The target was the symmetrical bis(5'-nucleosyl)-tetraphosphatase from Bacillota, with the sequence MANYQEILAARLSEKRYLHSLGVAGTAARLASKNKVDPEQARLAGLLHDYARDLPPGELLTLAAGAGLITCELERRLPILLHGPVGALLIKQDLGIKDRAVLQAVARHTVGAVAMTALDKIIYLADVIEPERRFPGVEELRRLAAADLNAALLKAFETSILYLVGKGQPLHPVTIEARNYLLLSGQEETSA

The starting design was a 65-residue minibinder: MSFSEKSKEFIRKFIAAGRAAGKSDDIILTDFAGGYKTIDPAARESIRKKHTLKEIIAMVKKLMQ

Co-folded model of the target and the binder:
């Protein structure tokens, strides 16, 4: 078994490494509650920030070379590419071939339309792992324990409101992801 | 601040339970970092009030040896 934790400890800052441990454990717990393989979720959570500490120029070069850039915002804010570049690199460097793990890592930064259960778990675990501190995080943790989709919807809304309040740009996919989840929930409850 | 014997005993029990469940020490470490509420969350939170996550993870690794 490859020792991914040693690789991450050498690659990431200490803060990011410790965060990755917390996301791995949180993701495994959420997976168990939602009929997703806990070890698949643990792996995706552990590796989600693999490209997080790369210089912006390297993120851009790797993303451009692999056709991963989808909009001008990502060129202006290369940190938004660390999910997709991370998925590329864990496949190349670590031999990760599980498409669901690669997808969840790629989508964790901004979300996606029609996220799988694993995608949702990784996005949410990144937001609620035990060292996260922001107004409303305890409510979000309680909601995550009860209802994955409701917690995810709340997490998107919290992120959108925070960014607007700070005068920061919104990635259009985050808005589309929130709307997809909102409208899908309305269809299920209308019966 | 040094770890109390009560805190160390909690961590030892957490490690032992994970090993008894067949988990590797790497998996047990992520479970501890993930902040289990189902395994005496008051004890874990009490330790976190006194120690940084860095210090706690170091103590868990020490007690795994």
């Amino acid at each position: 078994m490859a020792n991914y934790q040693e690789i991450l400890a050498a690659r990431l800052s200490e803060k990011r490494y410790l965060h990755s441990l917390g996301v791995a454990g949180t993701a495994a717990r959420l997976a168990s509650k939602n009929k997703v393989d806990p070890e698949q979720a643990r792996l995706a959570g552990l590796l989600h920030d693999y490209a997080r500490d790369l210089p912006p120029g390297e993120l851009l070069t790797l993303a451009a070379g692999a056709g991963l850039i989808t909009c001008e915002l990502e060129r202006r804010l290369p940190i938004l590419l660390h999910g997709p570049v991370g998925a590329l690199l864990i496949k190349q460097d670590l031999g990760i071939k599980d498409r669901a793990v690669l997808q969840a890592v790629a989508r964790h930064t901004v979300g996606a339309v029609a996220m799988t259960a694993l995608d949702k778990i990784i996005y949410l675990a990144d937001v609620i792992e035990p060292e996260r501190r922001f107004p409303g995080v305890e409510e979000l943790r309680r909601l995550a324990a009860a209802d994955l989709n409701a917690a995810l919807l709340k997490a998107f809304e919290t992120s959108i409101l925070y960014l607007v309040g700070k005068g920061q740009p919104l990635h259009p996919v985050t808005i589309e992801a929130r709307n997809y989840l909102l409208l899908s929930g309305q269809e299920e409850t209308s019966a | 601040m040094s770890f109390s014997e009560k805190s160390k005993e909690f961590i030892r029990k957490f490690i032992a339970a994970g090993r008894a469940a067949g988990k590797s020490d790497d998996i047990i470490l992520t479970d501890f970092a993930g902040g289990y509420k189902t395994i005496d969350p008051a004890a874990r939170e009490s330790i976190r009030k006194k120690h940084t996550l860095k210090e706690i993870i170091a103590m868990v690794k020490k007690l795994m040896q």

The site lay mainly on target helices bearing Gln5, Glu14, Leu18, Leu21, Ala24, Arg29 and Arg42, beside a loop containing Glu131. The binder's second helix ran across it, with Leu29, Thr30 and Ala33 against target Leu21 and Asp31 paired with target Arg42. Its third helix reached the loop, and its fourth met target Glu14 and Leu18. All complexes were computer models, and all binding outcomes were predictions drawn from them, not measurements.

The first variant changed binder Ile27, which rested against target Arg42, to Leu. It was flagged for a large predicted loss of affinity. No reliable bound structure emerged. The two side chains are isomers, so the position of the branch may have mattered more than size.

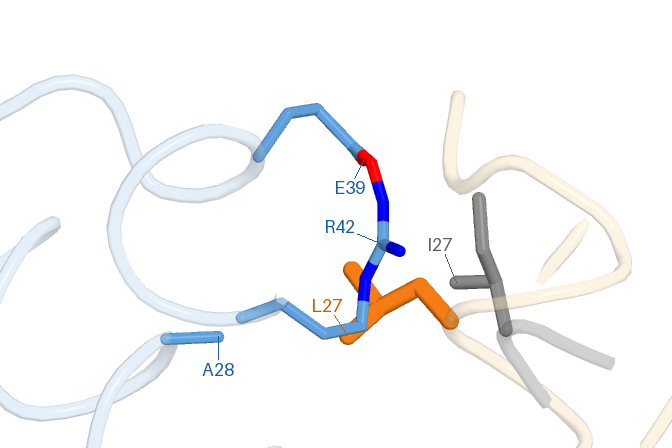
Ile27 to Leu near target Ala28, Glu39 and Arg42, with the old side chain in gray, the new one in orange and target residues in blue. Each close-up shows one of several predicted models, with close polar atoms joined by dashes; the text follows the consensus of the predictions, so the two can differ.

The next variant combined Thr30 to Gln with Lys54 to Glu. Thr30 had packed against target Leu21 and Ala24 and hydrogen-bonded to Arg42, while Lys54 had formed a salt bridge with target Glu14. The pair was predicted to be strongly affinity-reducing. The binder could not be placed with confidence. Glutamine may have been too long for its niche, or the new glutamate may have repelled Glu14.

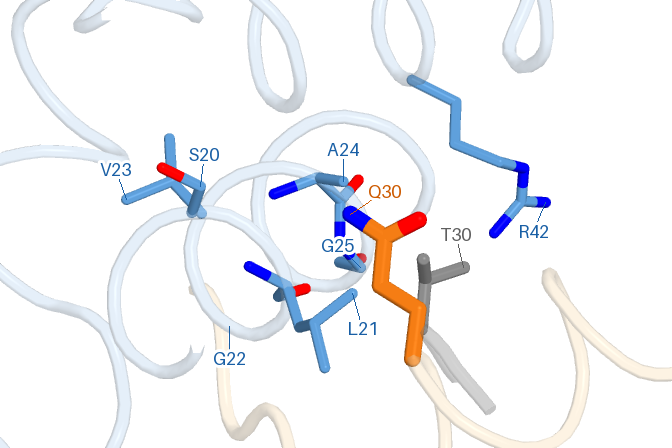
Thr30 to Gln, laid onto the earlier design's pose, near target Leu21, Ala24 and Arg42.

Gly35 to Val was then paired with Leu53 to Tyr. The glycine had grazed target Arg29 and Pro130, and the leucine had lain against target Glu131. Binding was expected to weaken greatly. Val35 packed against Arg29, and Tyr53 met Glu131 and Leu18, hydrogen-bonding to the latter's backbone. Binder Tyr36 and Lys37 gained contacts with the target loop, while binder Arg48 lost its salt bridge to Glu131. These contacts did not explain so large a decline.

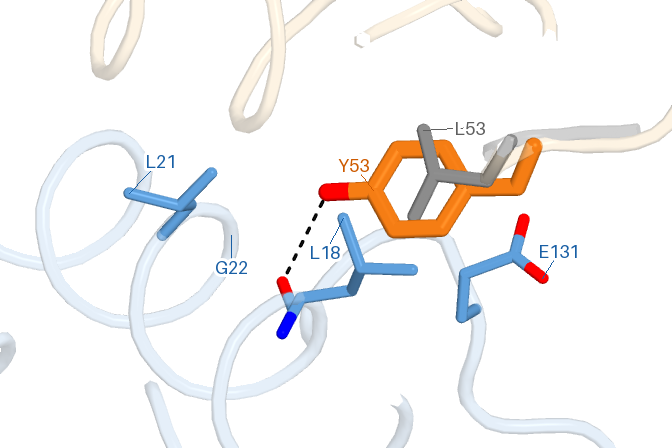
Leu53 to Tyr beside target Leu18, Leu21 and Glu131.

Binder Gly34, whose backbone hydrogen-bonded to target Arg29, was mutated to Tyr. With this mutation in the binder, predicted affinity fell sharply. No dependable pose was found. Glycine lets a helix approach its partner closely, and there was probably no room for a ring.

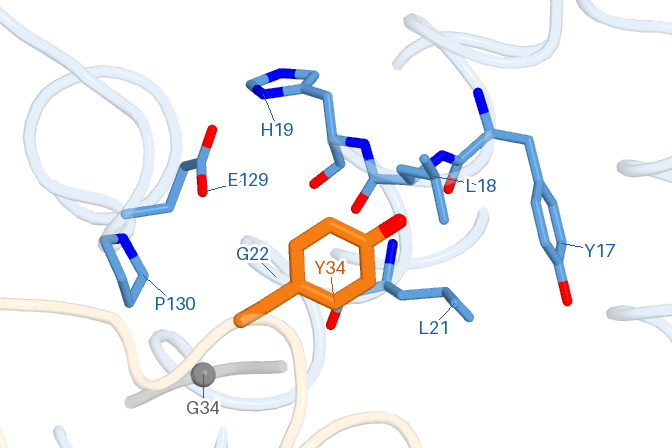
Gly34 to Tyr, laid onto the earlier design's pose, near target Leu21, Gly22 and Pro130.

Ile27 to Lys and Thr30 to Tyr together altered two neighbors of target Arg42. Relative to the working design, the variant was predicted to bind far worse. Its placement was uncertain. Lysine would bring a positive charge toward the arginine, and tyrosine could crowd target Leu21 and Ala24; either might have sufficed.

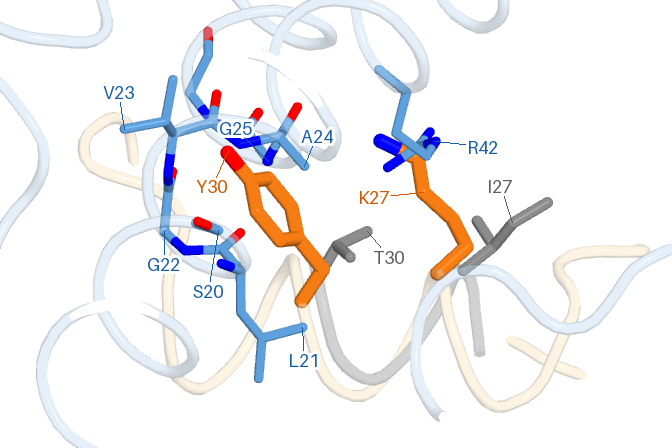
Thr30 to Tyr and Ile27 to Lys, laid onto the earlier design's pose, near target Leu21, Ala24 and Arg42.

Tyr36 to Phe came with Lys61 to Leu. The tyrosine had no persistent target contact, and the lysine only brushed target Tyr17. When assessed, the variant was predicted to bind about as strongly as the working design, which was kept. Phe36 lightly touched target Arg29, and Leu61 made no lasting contact. Both positions appeared peripheral in this design.

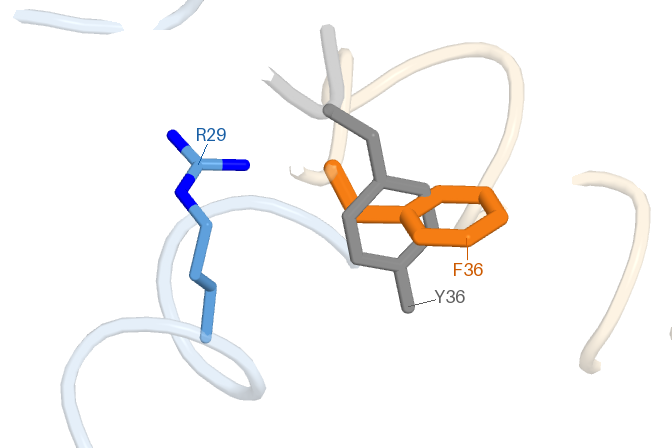
Tyr36 to Phe beside target Arg29.

Lys37 to Gln was combined with Lys54 to Asp. Lys37 had no regular partner, whereas Lys54 was paired with target Glu14. The flag here was for a large predicted drop in affinity. The model gave no trustworthy complex. An acid facing Glu14 was again a plausible cause, although it had not been tested alone.

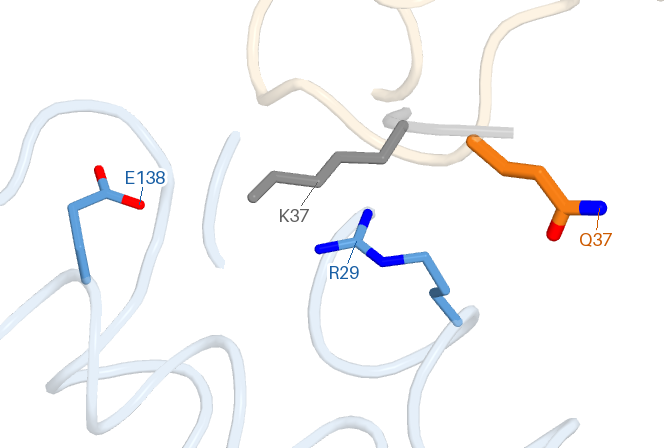
Lys37 to Gln, laid onto the earlier design's pose, near target Arg29 and Glu138.

Gly35, at the fringe of target Arg29 and Pro130, was next mutated to Asn. The mutation was classed as affinity-enhancing in the prediction, and the variant became the working design. Asn35 hydrogen-bonded to Arg29, while binder Tyr36 now packed against Pro130 and hydrogen-bonded to target Glu131. The small amide probably suited the gap, offering the arginine an acceptor without adding charge.

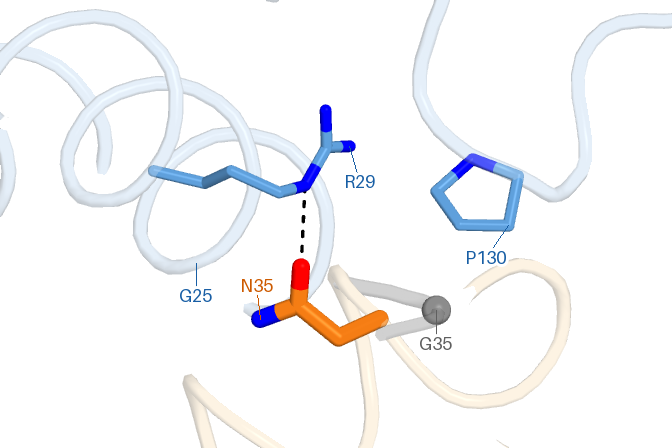
Gly35 to Asn among target Gly25, Arg29 and Pro130.

Gly34 to Ile was tried with Lys54 to Arg. The glycine's backbone now hydrogen-bonded to target Thr26 and Arg29, and the lysine still paired with target Glu14. The expectation was of much weaker binding. No convincing pose resulted. Since arginine preserved the charge, crowding at position 34 was the likelier cause.

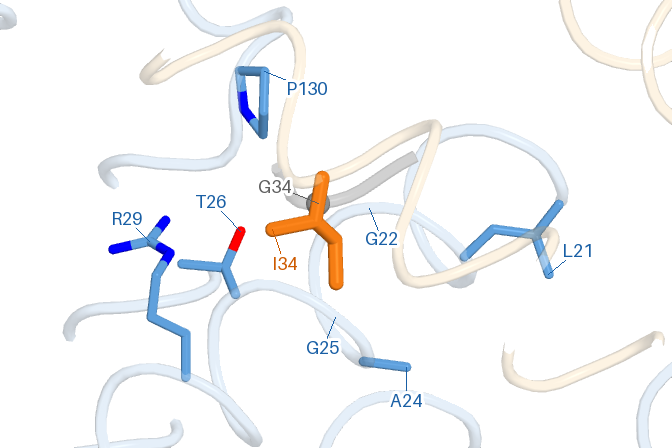
Gly34 to Ile, laid onto the earlier design's pose, near target Gly25, Thr26 and Arg29.

Ile27, still against target Arg42, was shortened to Val. With valine in place, predicted affinity roughly held, and the working design stayed unchanged. Val27 kept the contact. Valine shares isoleucine's branch at the beta carbon, which leucine lacks, suggesting that this shape fitted the position.

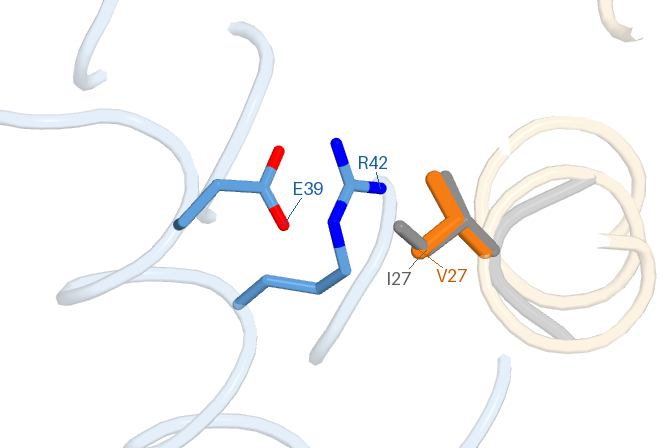
Ile27 to Val beside target Glu39 and Arg42.

Lys37 to Leu was paired with Leu53 to Tyr. In the working design, Lys37 touched target Pro130, hydrogen-bonded to its backbone and formed a salt bridge with Glu138, but lay near the like charges of Arg133 and Arg141. Leu53 rested against target Glu131. Compared with that design, the variant was predicted to bind better, and both mutations were carried forward. Leu37 kept the packing on Pro130, and Tyr53 spanned Leu18 and Glu131. Binder Asn35 gained a hydrogen bond to the backbone of target Gly25, and binder Arg48 to those of Pro130 and Arg132, although Tyr36 lost its bond to Glu131. Relief of repulsion and broader packing may both have helped. Tyrosine's acceptance here also cast suspicion on Val35 in the earlier pairing.

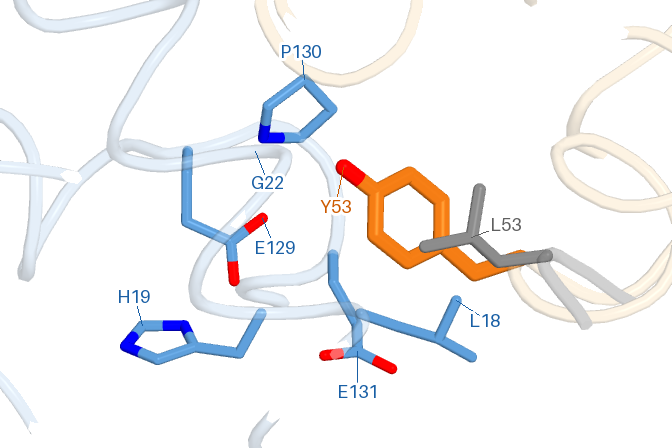
Leu53 to Tyr beside target Leu18, Pro130 and Glu131.

Lys54, which packed against target Glu14 and Leu18 and formed a salt bridge with the former, was mutated to Tyr. On assessment, predicted binding about matched that of the working design, so lysine was retained. Tyr54 packed against both residues without the salt bridge, and binder Arg48 lost its pairing with target Glu138. A positive charge at position 54 was apparently dispensable when packing remained.

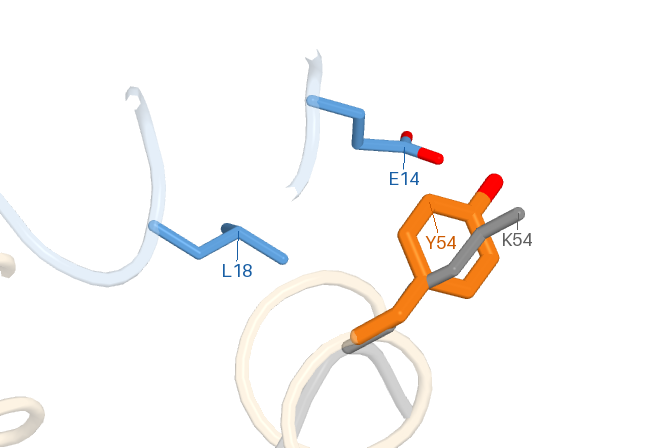
Lys54 to Tyr beside target Glu14 and Leu18.

Ile39 to Gln accompanied Tyr53 to Gln. Binder Ile39 had no sustained target contact, while Tyr53 covered target Leu18 and Glu131. The variant was flagged for a predicted loss of affinity. Gln39 remained unengaged, and Gln53 kept both contacts and hydrogen-bonded to the Leu18 backbone. Binder Tyr36 regained its bond to Glu131, but Asn35 and Arg48 each lost a bond to the target backbone, and Lys54 left Leu18. The ring may have supported these neighboring contacts, though an effect of Gln39 could not be excluded.

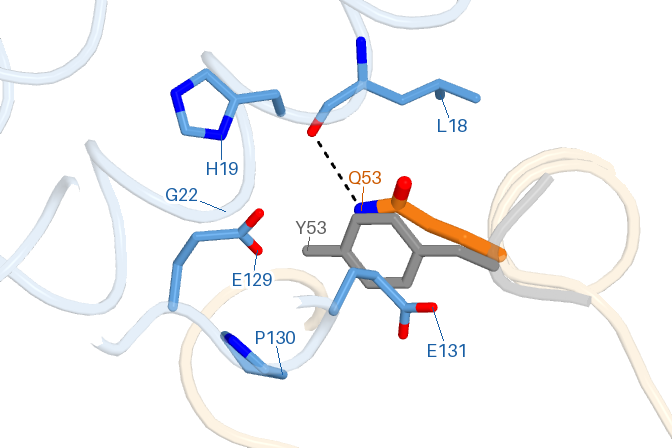
Tyr53 to Gln beside target Leu18, Pro130 and Glu131.

Gly34 to Asn was combined with Ile57 to Met. The glycine's backbone had bonded to target Thr26, and the isoleucine had packed against target Leu18. The prediction marked the pair as severely affinity-reducing. Met57 kept its contact, and Asn34 pressed against target Gly25, Thr26 and Arg29 without the backbone bond. Binder Asn35 lost its bond to Gly25, and Tyr36 left target Pro130. A side chain at position 34 probably wedged the helices apart, although methionine might have contributed.

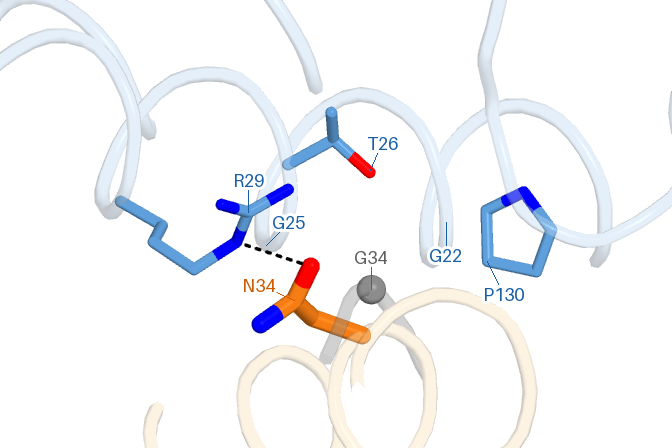
Gly34 to Asn near target Gly25, Thr26 and Arg29.

Asn35 to Asp was joined with Lys54 to Tyr. The asparagine had hydrogen-bonded to target Arg29 and the Gly25 backbone, and the lysine had contacted target Glu14 and Leu18. Binding was expected to be far weaker. Tyr54 kept both partners and hydrogen-bonded to Glu14. Asp35 formed a salt bridge with Arg29 but lost the Gly25 bond, and binder Arg48 shifted from target Arg132, Arg133 and Glu138 to Glu131. Because Tyr54 alone had been neutral, aspartate was the likely cause: unlike an amide, a carboxylate cannot donate a hydrogen bond to a backbone carbonyl.

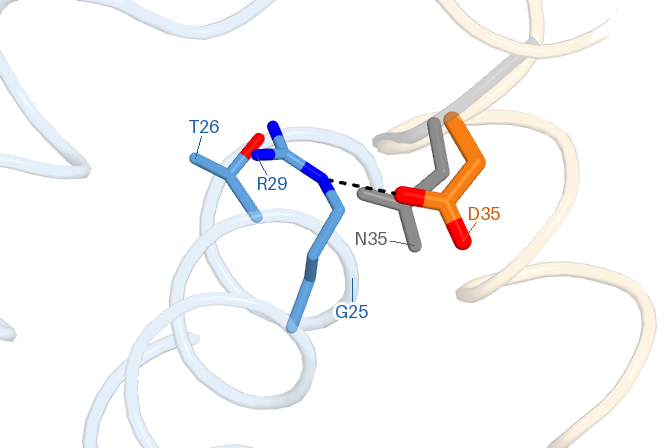
Asn35 to Asp near target Gly25, Thr26 and Arg29.

Thr38 to Ile and Tyr53 to Val replaced residues lying against target Arg29 and against target Leu18 and Glu131, respectively. When these mutations entered the binder, predicted affinity fell. Both new side chains kept their partners, but binder Lys54 again lost touch with Leu18. Valine may have covered too little surface, though the effect of Ile38 was not separated.

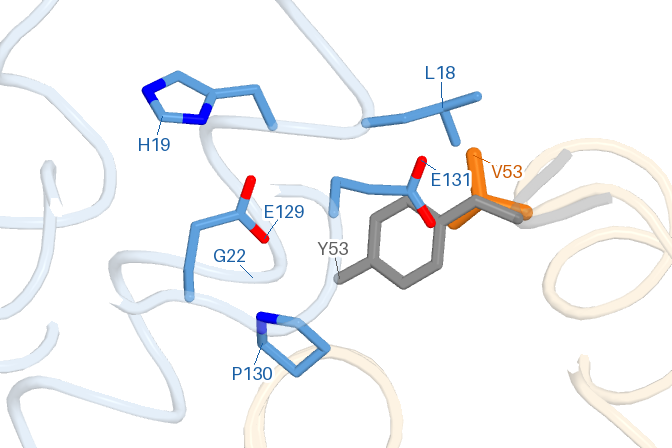
Tyr53 to Val beside target Leu18, Pro130 and Glu131.

Ala33, which packed against target Leu21, was mutated to Met. Measured against the working design by prediction alone, the variant bound far worse. Met33 still touched Leu21, and binder Ile57 now reached it too. Binder Tyr53 gained a hydrogen bond to target Glu129, while Lys54 left Leu18. The longer side chain probably disturbed a close fit.

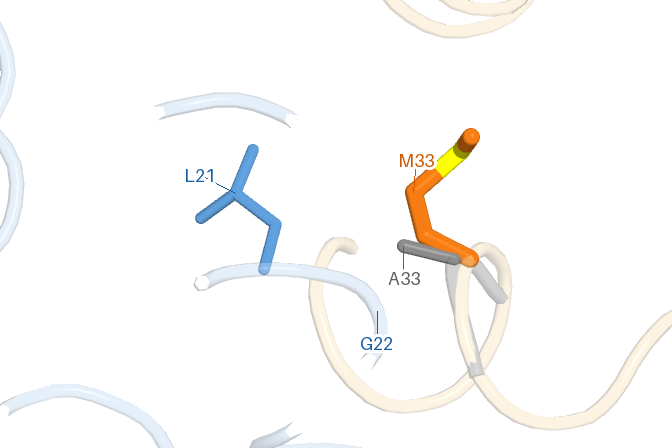
Ala33 to Met beside target Leu21 and Gly22.

The best design carried Gly35 to Asn, Lys37 to Leu and Leu53 to Tyr. It had a confidently modelled interface and was predicted to bind far better than the start: MSFSEKSKEFIRKFIAAGRAAGKSDDIILTDFAGNYLTIDPAARESIRKKHTYKEIIAMVKKLMQ

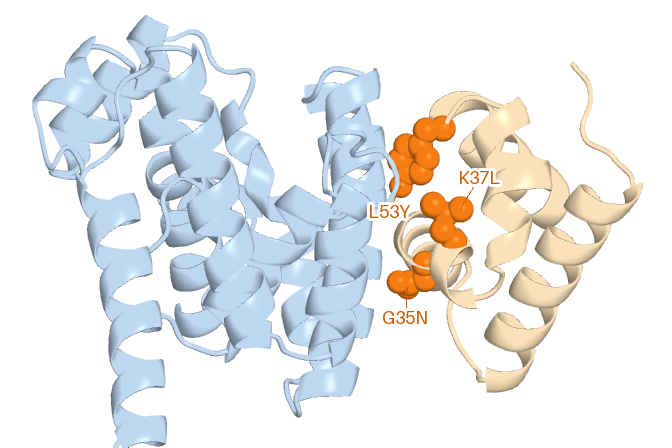
The final complex, with the target in pale blue, the binder in pale orange and side chains differing from the start as orange spheres.

The predictions favored a binder helix lying close against target Leu21 through Arg29, with compact residues at the contact: Thr30, Ala33 and Gly34. They favored beta-branched Ile or Val at position 27 against target Arg42, and a neutral amide at position 35 linking target Gly25 and Arg29. Leu37 against target Pro130 and Tyr53 across target Leu18 and Glu131 were favored as a pair. Position 54 accepted Lys or Tyr against target Glu14 and Leu18. Binder Asp31, Arg44 and Arg48 supplied salt bridges to target Arg42 and Glu138, but were never varied. The predictions argued against leucine at 27 and bulk at 33 or 34 and, from paired mutations only, against larger residues at 30, Val or Asp at 35, smaller residues at 53 and acids at 54.